Biochemist: The target is tubulin-specific chaperone A from Digenea: MADPRLKKLTISCNVVKRIAKEKKNYEEEFRKETQKYEEKVAQNIEEHDLRMAKAILDESKMIIPDCQMRLDKALVDLNNLIQECEGELAETEQFKEAKSTYLSYSHTEDQLN

The starting nanobody is: QVQLVESGGGLVQAGGSLRLSCAASGRLLRFYSIGWYRQAPGKQRELVAAIGRGGGTEYGDFVKGRFTISRGNAKNTVYLQMNSLSVEDTAVYYCAAEFGFLSTGVDLEPEEIEYWGQGTQVTVSS

Predicted complex (target, then binder):
């Protein structure tokens, strides 16, 4: 029977990976929406359409810090779970993947301090 | 916060059809994937269908082409058209929302789901 903490490690690790990928995608979306908005301003399009474009741009900007907060929380949760499991599960593939994921997405300089 | 309200459940005879609706509301909703899960008595919740931001869909293996997930023009409503229902489809059906894109091959465990609706009962009689 598998230790239920192994499933928790895998889930927590997957959450970090998914949020990190989503943040990267939203940063690119924001760059694209900024360009689209600037083009529409330059074309002097109808006020209603311009308001719609601005709303889309604003949401694209807002999601990035929200996504960062979600990533930061997910990293804290993953690290806590790693510490909880380190004594008994350190040789498992799930633990090794979780540790590798944590190190990949956390700042190494923050860890040294 | 995201709120999810299901409707359209009820009693139907085997071979019949139902259309479930999930009305979603909340901040930054367009960044959430929305899907349907179901839970029969004594069973675990299982994916029925999910629809992502780009319109990509995934279905549980048991669906076998009988159900179709779609998004309404208002984009805050997600529908599940259920055809050729059998008694084995009897369950509580839940709308679910999770942050991010629906990625091909991503099987979200129920523990990863951030928001659930209250559920709507579907009962299929013979």
């Amino acid at each position: 029977m598998a230790d239920p903490r192994l499933k928790k490690l895998t889930i927590s690790c997957n959450v970090v990976k998914r949020i990190a990928k989503e943040k990267k995608n939203y940063e690119e979306e924001f760059r694209k929406e900024t360009q689209k908005y600037e083009e529409k301003v330059a074309q002097n399009i109808e006020e209603h359409d311009l308001r719609m474009a601005k709303a889309i741009l604003d949401e694209s900007k807002m999601i990035i810090p929200d996504c960062q907060m979600r990533l930061d929380k997910a990293l804290v949760d993953l690290n806590n779970l790693i510490q909880e499991c380190e004594g008994e599960l350190a040789e498992t593939e799930q633990f090794k993947e979780a540790k590798s994921t944590y190190l990949s997405y956390s700042h190494t300089e923050d860890q040294l301090n | 916060q995201v709120q999810l309200v299901e409707s359209g459940g009820g009693l139907v005879q085997a071979g019949g059809s139902l259309r479930l609706s999930c009305a979603a509301s909340g901040r930054l909703l367009r960044f959430y994937s929305i899907g349907w899960y179901r839970q029969a008595p004594g069973k675990q919740r299982e994916l029925v269908a999910a629809i992502g931001r780009g319109g990509g869909t995934e279905y549980g293996d048991f669906v076998k082409g009988r159900f179709t997930i779609s998004r309404g023009n208002a984009k805050n409503t997600v529908y599940l058209q259920m055809n050729s229902l059998s008694v084995e489809d009897t369950a509580v059906y839940y709308c679910a929302a999770e942050f991010g894109f629906l990625s091909t091959g991503v099987d979200l465990e129920p523990e990863e789901i951030e928001y659930w609706g209250q559920g709507t009962q579907v009962t299929v009689s013979s």

How does it sit?

Structural biologist: Against the target's helices. Nothing here is measured: structures are predicted, and each effect is judged from the modelled interface. Numbering runs sequentially along each chain, without an antibody scheme.

In CDR1, L28 lies against target E59, M62 and I63, and F31 against target Y26, E59 and I63. Binder R30 forms salt bridges with target E29 and E59 and hydrogen bonds to S60 and the I56 backbone, while binder Y32 hydrogen bonds to target R70. CDR2's R53 also pairs with target E29. In CDR3, F99 rests on target Y26, I63, C67 and R70, and F101 on target E22 and Y26. Binder E98 and E114 pair with target R18 and R70, respectively.

Biochemist: How does F99D with G100Y stack up against the start?

Structural biologist: Far behind on predicted binding. A charge replaces the ring at 99, and a bulky ring replaces a glycine that grazes target E22 and Y26. Either could disrupt packing, but the design has no reliable pose.

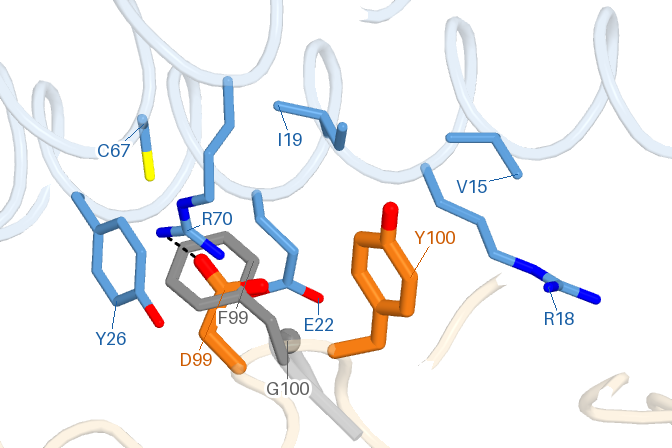
F99D and G100Y near target R18, E22, Y26 and R70, with old side chains gray, new ones orange and target residues blue. Here and below, any dashes link polar atoms that lie close in one sampled model; only those that persist from model to model count as bonds in the text.

Biochemist: Assess whether G100M with F101Y damages binding.

Structural biologist: It does; predicted binding suffers. Binder F101 offers packing and a backbone hydrogen bond to target E22. Enlarging both residues may crowd that spot, though the new placement is uncertain.

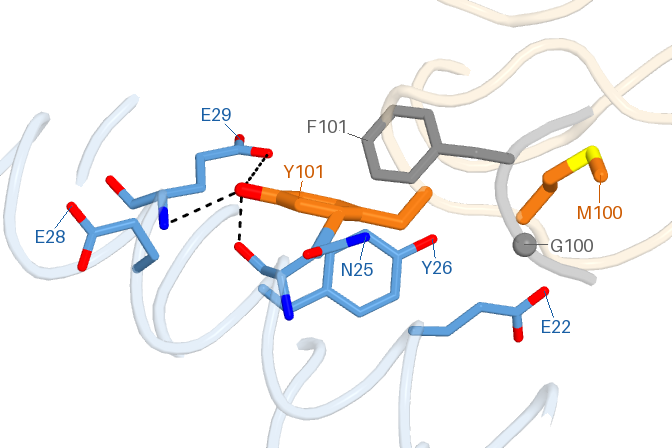
G100M and F101Y near target E22, N25 and Y26.

Biochemist: How would R27F, R30S and E98Y change the interaction?

Structural biologist: They would greatly weaken it, as modelled, leaving no trustworthy pose. Binder R27 only brushes target M62, so the likelier cost is removing the charges that pair with target E29, E59 and R18.

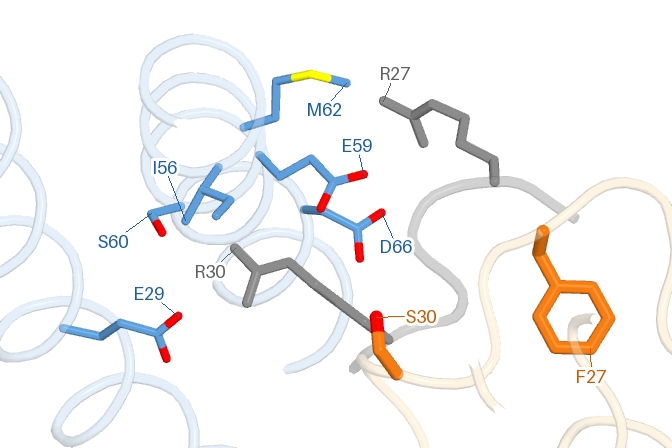
R30S and R27F, laid onto the earlier pose, near target E29, E59 and M62.

Biochemist: Any binding benefit from E98S alone?

Structural biologist: No predicted benefit, no harm. The salt bridge to target R18 goes, while binder E112 settles against target V15. That bridge seems dispensable.

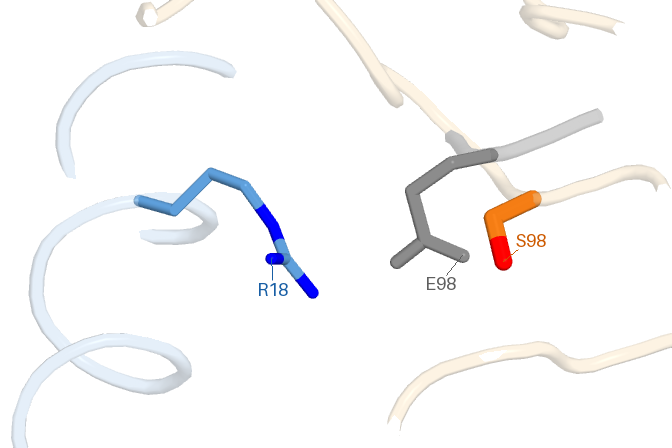
E98S beside target R18.

Biochemist: Do L102G, G105F and V106Y improve binding, or are they a liability?

Structural biologist: Neither; they're predicted to be neutral. None of these positions holds the target steadily, before or after, although backbone hydrogen bonds appear from binder F31 to target Y26 and binder E112 to target R18. The start remains the best design so far.

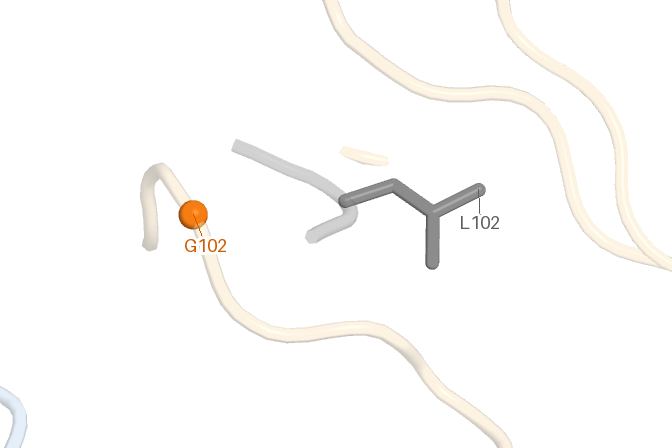
L102G, with the old binder laid onto the new pose.

Biochemist: How does L28F with E98Q compare with it?

Structural biologist: Ahead on predicted binding, so both replacements carry forward. F28 keeps leucine's contacts and extends to target D66, plausibly because a ring covers more of the helix. Q98 gives up the salt bridge to target R18, which gains a backbone hydrogen bond with binder F99. This design cannot separate their contributions.

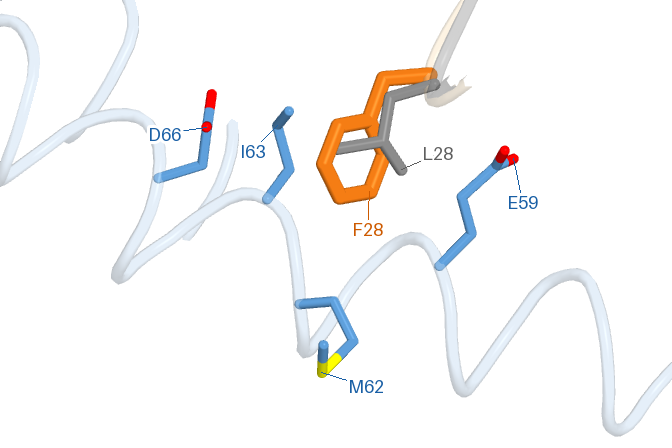
L28F near target E59, M62, I63 and D66.

Biochemist: Do F28L, D107G and L108V damage binding?

Structural biologist: They do; modelled binding suffers. L28 retains only target E59, and binder F99 loses its bond to target R18. Positions 107 and 108 at most graze that arginine, so I suspect the missing ring.

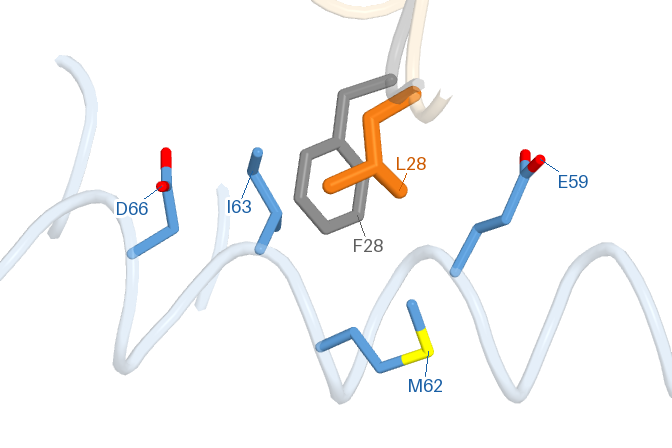
F28L near target E59, M62, I63 and D66.

Biochemist: What would R30H, R53Q and S103H do to the interaction?

Structural biologist: They would sharply weaken it in the prediction. H30 merely rests against target E59, Q53 hydrogen bonds to target Y26, and H103 meets target R18. These contacts apparently cannot replace the arginines' salt bridges to target E29 and E59. Binder F28 also leaves target D66.

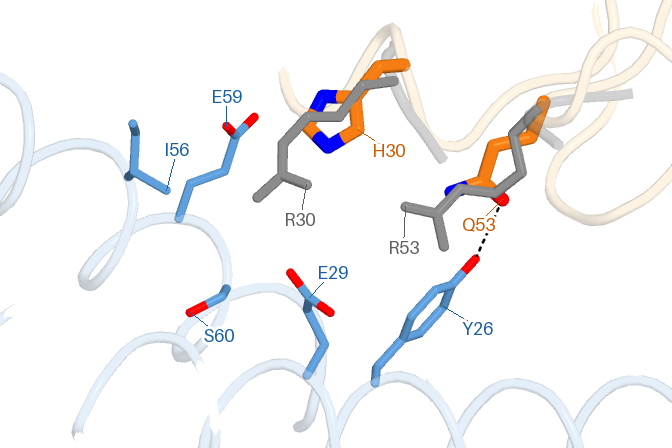
R30H and R53Q near target Y26, E29 and E59.

Biochemist: Any benefit from G100H?

Structural biologist: None; it's a predicted liability. Histidine presses against target R18 and E22, which glycine only skims, but binder F99 loses its backbone bond to R18. The loop may need glycine's small size or flexibility.

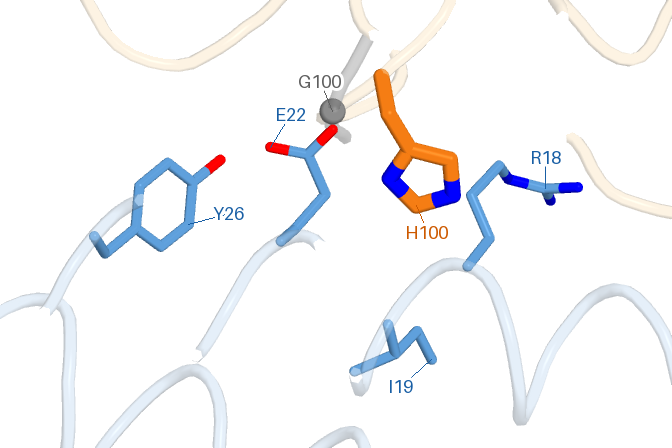
G100H near target R18, I19, E22 and Y26.

Biochemist: Is F99L an improvement or a liability?

Structural biologist: It improves predicted binding and is kept. Leucine holds target Y26 and R70 but gives up I63, C67 and the R18 bond. Meanwhile binder E111 pairs with target K7 and lies against I11. Perhaps the smaller side chain lets CDR3 settle differently.

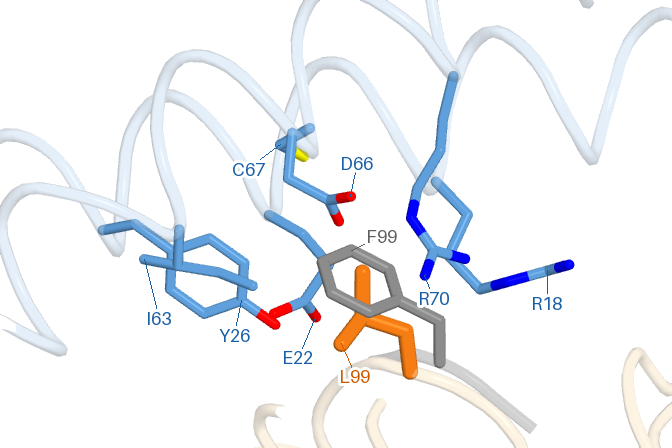
F99L near target Y26, I63, C67 and R70.

Biochemist: How does F28L with Q98N stack up against the best design so far?

Structural biologist: Behind it on computed binding. L28 falls short of target D66, and binder E111 loses its bridge to target K7. Either amide at 98 hardly reaches target R18, which points tentatively to position 28.

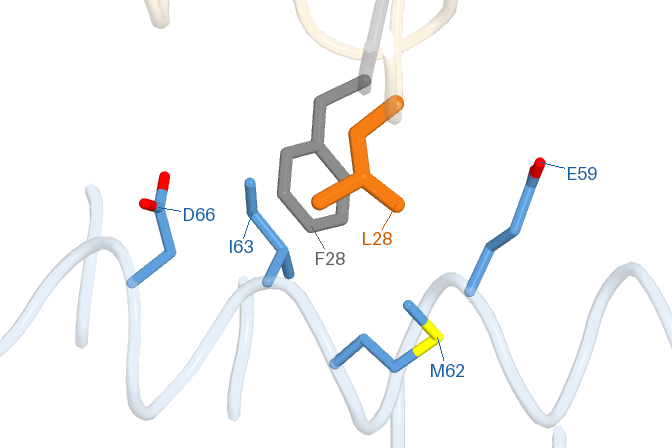
F28L beside target E59, M62, I63 and D66.

Biochemist: Assess whether R30H with E111K hurts binding.

Structural biologist: It does; predicted binding suffers badly. H30 hydrogen bonds to target E59 but loses both salt bridges and the bonds to I56 and S60. K111 still touches target I11, but its positive charge cannot pair with target K7.

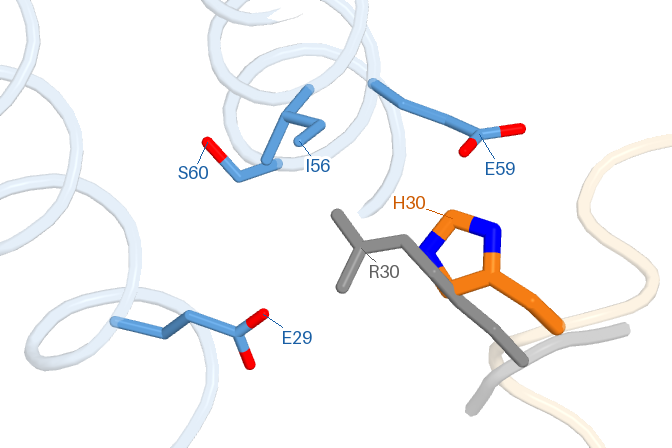
R30H near target E29, I56, E59 and S60.

Biochemist: How would R27K, R30H and L99I change things?

Structural biologist: They would be expected to weaken binding greatly. Histidine, shorter than arginine and mostly uncharged, again holds only target E59. I99 keeps target R70 but loses Y26, and K27 drops a faint contact with target M62.

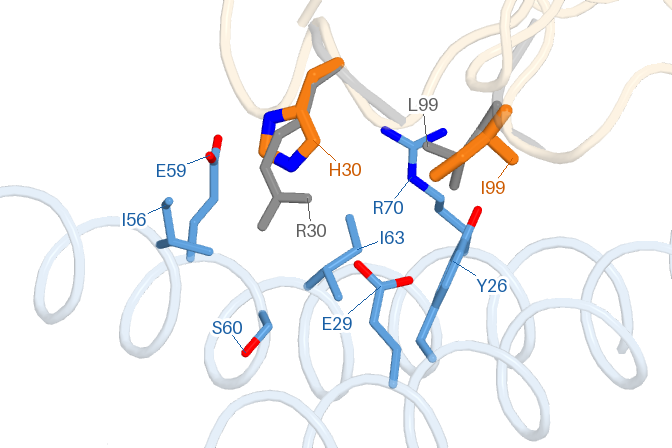
L99I and R30H near target Y26, E29, E59 and R70.

Biochemist: Any benefit from R30N, L99N and G100V?

Structural biologist: None; together they're a predicted liability. N30 keeps just a hydrogen bond to target E59, and binder Y32 loses target R70. That may outweigh N99's new hydrogen bonds to target Y26 and R70, and binder F101's added packing on target N25, Y26 and E29. V100, like glycine, makes little contact.

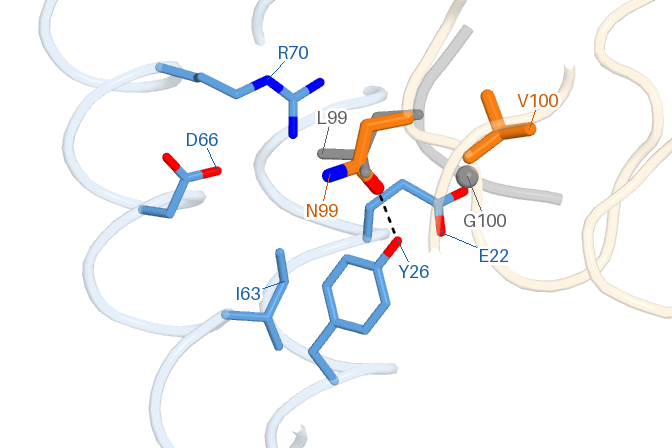
L99N and G100V near target E22, Y26 and R70.

Biochemist: Do F28M, R30Y and Y32F help, or are they a liability?

Structural biologist: A large predicted liability. They remove the ring on target M62 and I63, the charge pairing with target E29 and E59, and the hydroxyl suited to target R70. The pose is too uncertain to apportion blame.

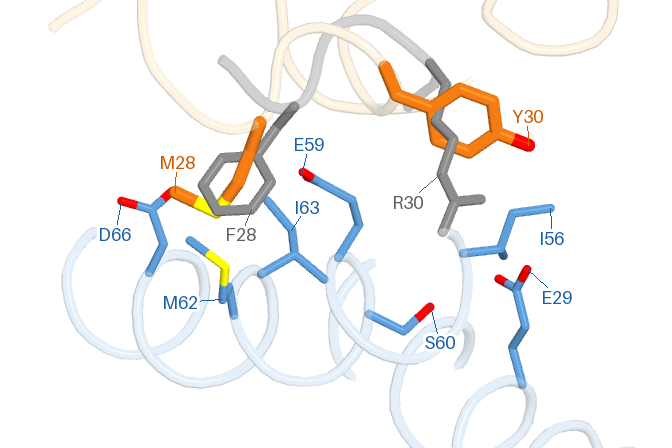
F28M and R30Y near target E29, E59, M62 and I63.

Biochemist: Where do Q98S, F101G and S103G stand against the best design so far?

Structural biologist: Ahead in predicted binding, and all three carry forward. By now F101 has no stable target contact. S98 and G101 only skim target R18, and G103 stays clear. Binder L99 and E112 gain backbone hydrogen bonds to target R18, while binder E111 loses its bridge to target K7. Smaller residues may let the backbone approach, but none can be credited individually.

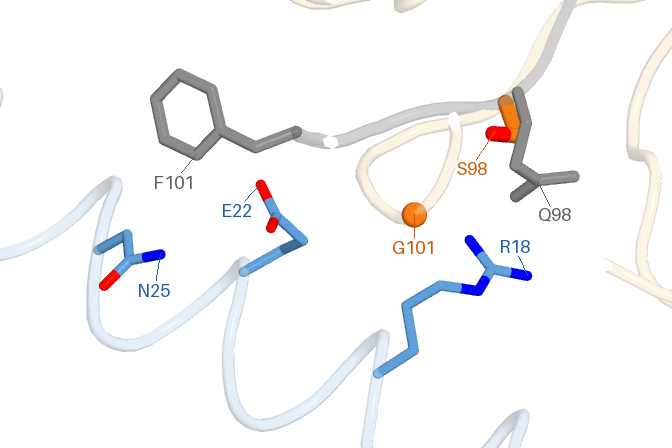
Q98S and F101G near target R18, E22 and N25.

Biochemist: Does L99Y damage binding?

Structural biologist: It does; computed binding falls. Tyrosine adds packing on target E22, I63 and C67 and hydrogen bonds to D66 and R70. However, binder R30 loses target S60, and binder E114 switches from target R70 to R18. The larger ring may gain contacts by unsettling others.

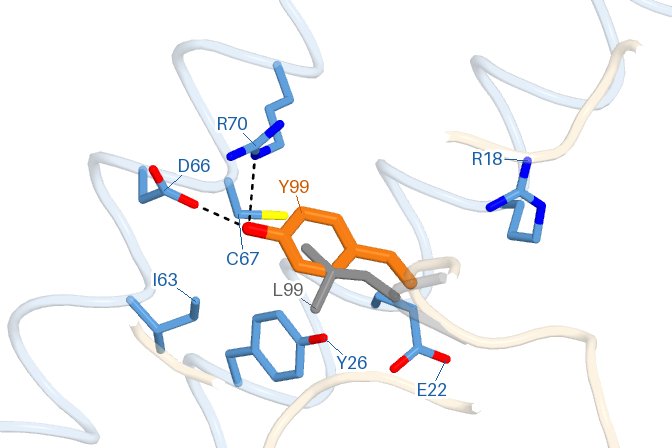
L99Y near target E22, Y26, D66 and R70.

Biochemist: How would R53H change the interaction?

Structural biologist: It would weaken it, as modelled. The salt bridge to target E29 becomes a hydrogen bond, suggesting that arginine's charge matters here.

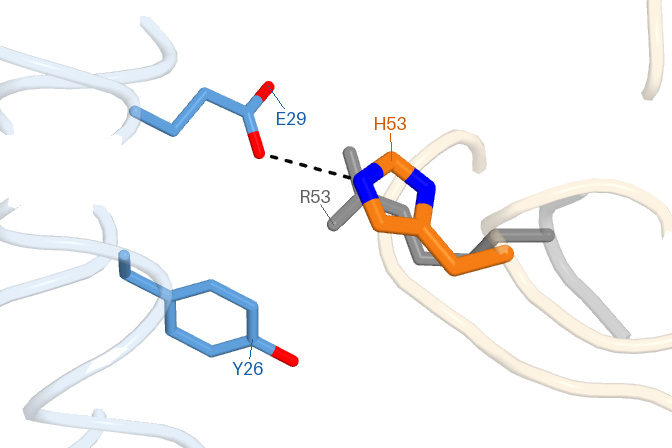
R53H near target Y26 and E29.

Biochemist: Any benefit from F28L alone?

Structural biologist: None; it's a predicted liability. Leucine keeps target M62 but loses I63 and D66. Binder R27 gains a bridge to target E59 and binder F31 adds contacts, yet binder R30 loses target E29, I56 and S60. The ring may help position the whole loop.

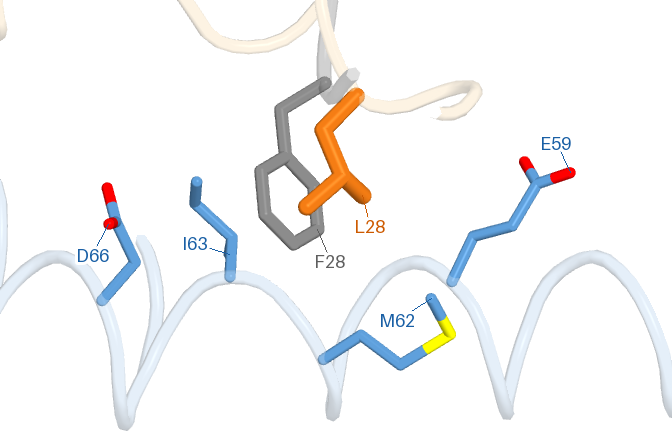
F28L alongside target E59, M62, I63 and D66.

Biochemist: Which design is best overall?

Structural biologist: The one carrying L28F, E98S, F99L, F101G and S103G. Its interface is confidently modelled, and its predicted binding is far better than the start's: QVQLVESGGGLVQAGGSLRLSCAASGRFLRFYSIGWYRQAPGKQRELVAAIGRGGGTEYGDFVKGRFTISRGNAKNTVYLQMNSLSVEDTAVYYCAASLGGLGTGVDLEPEEIEYWGQGTQVTVSS

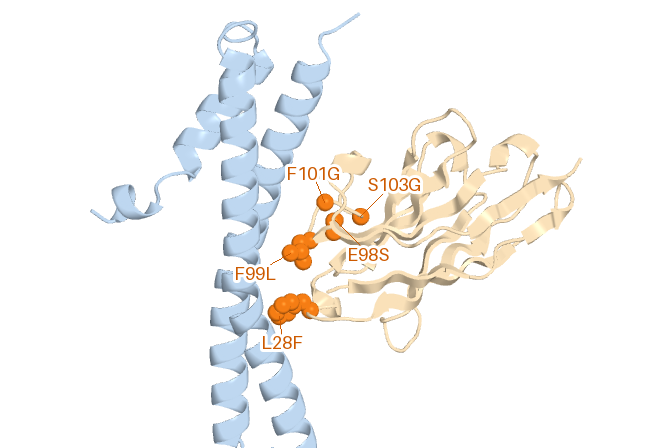
The final complex, with the target pale blue, the binder pale orange and side chains that differ from the start as orange spheres.

Biochemist: So what does this target want from a binder?

Structural biologist: The predictions favor arginines at binder 30 and 53, facing the acidic patch of target E29 and E59, though R30 is only ever replaced alongside other residues. They prefer phenylalanine to leucine at 28, over target M62, I63 and D66, but leucine to an aromatic ring at 99, against target Y26 and R70. Small residues at 98, 100, 101 and 103 seem to suit a loop whose backbone meets target R18.

Around these, binder F31 covers target Y26 and I63, binder Y32 and E114 hold target R70, and binder E109, E111 and E112 lie along target K7, I11 and V15, although none is tested alone. The predictions argue against giving up either arginine, shrinking 28, or adding bulk at 99 or 100, even when that bulk makes more contacts.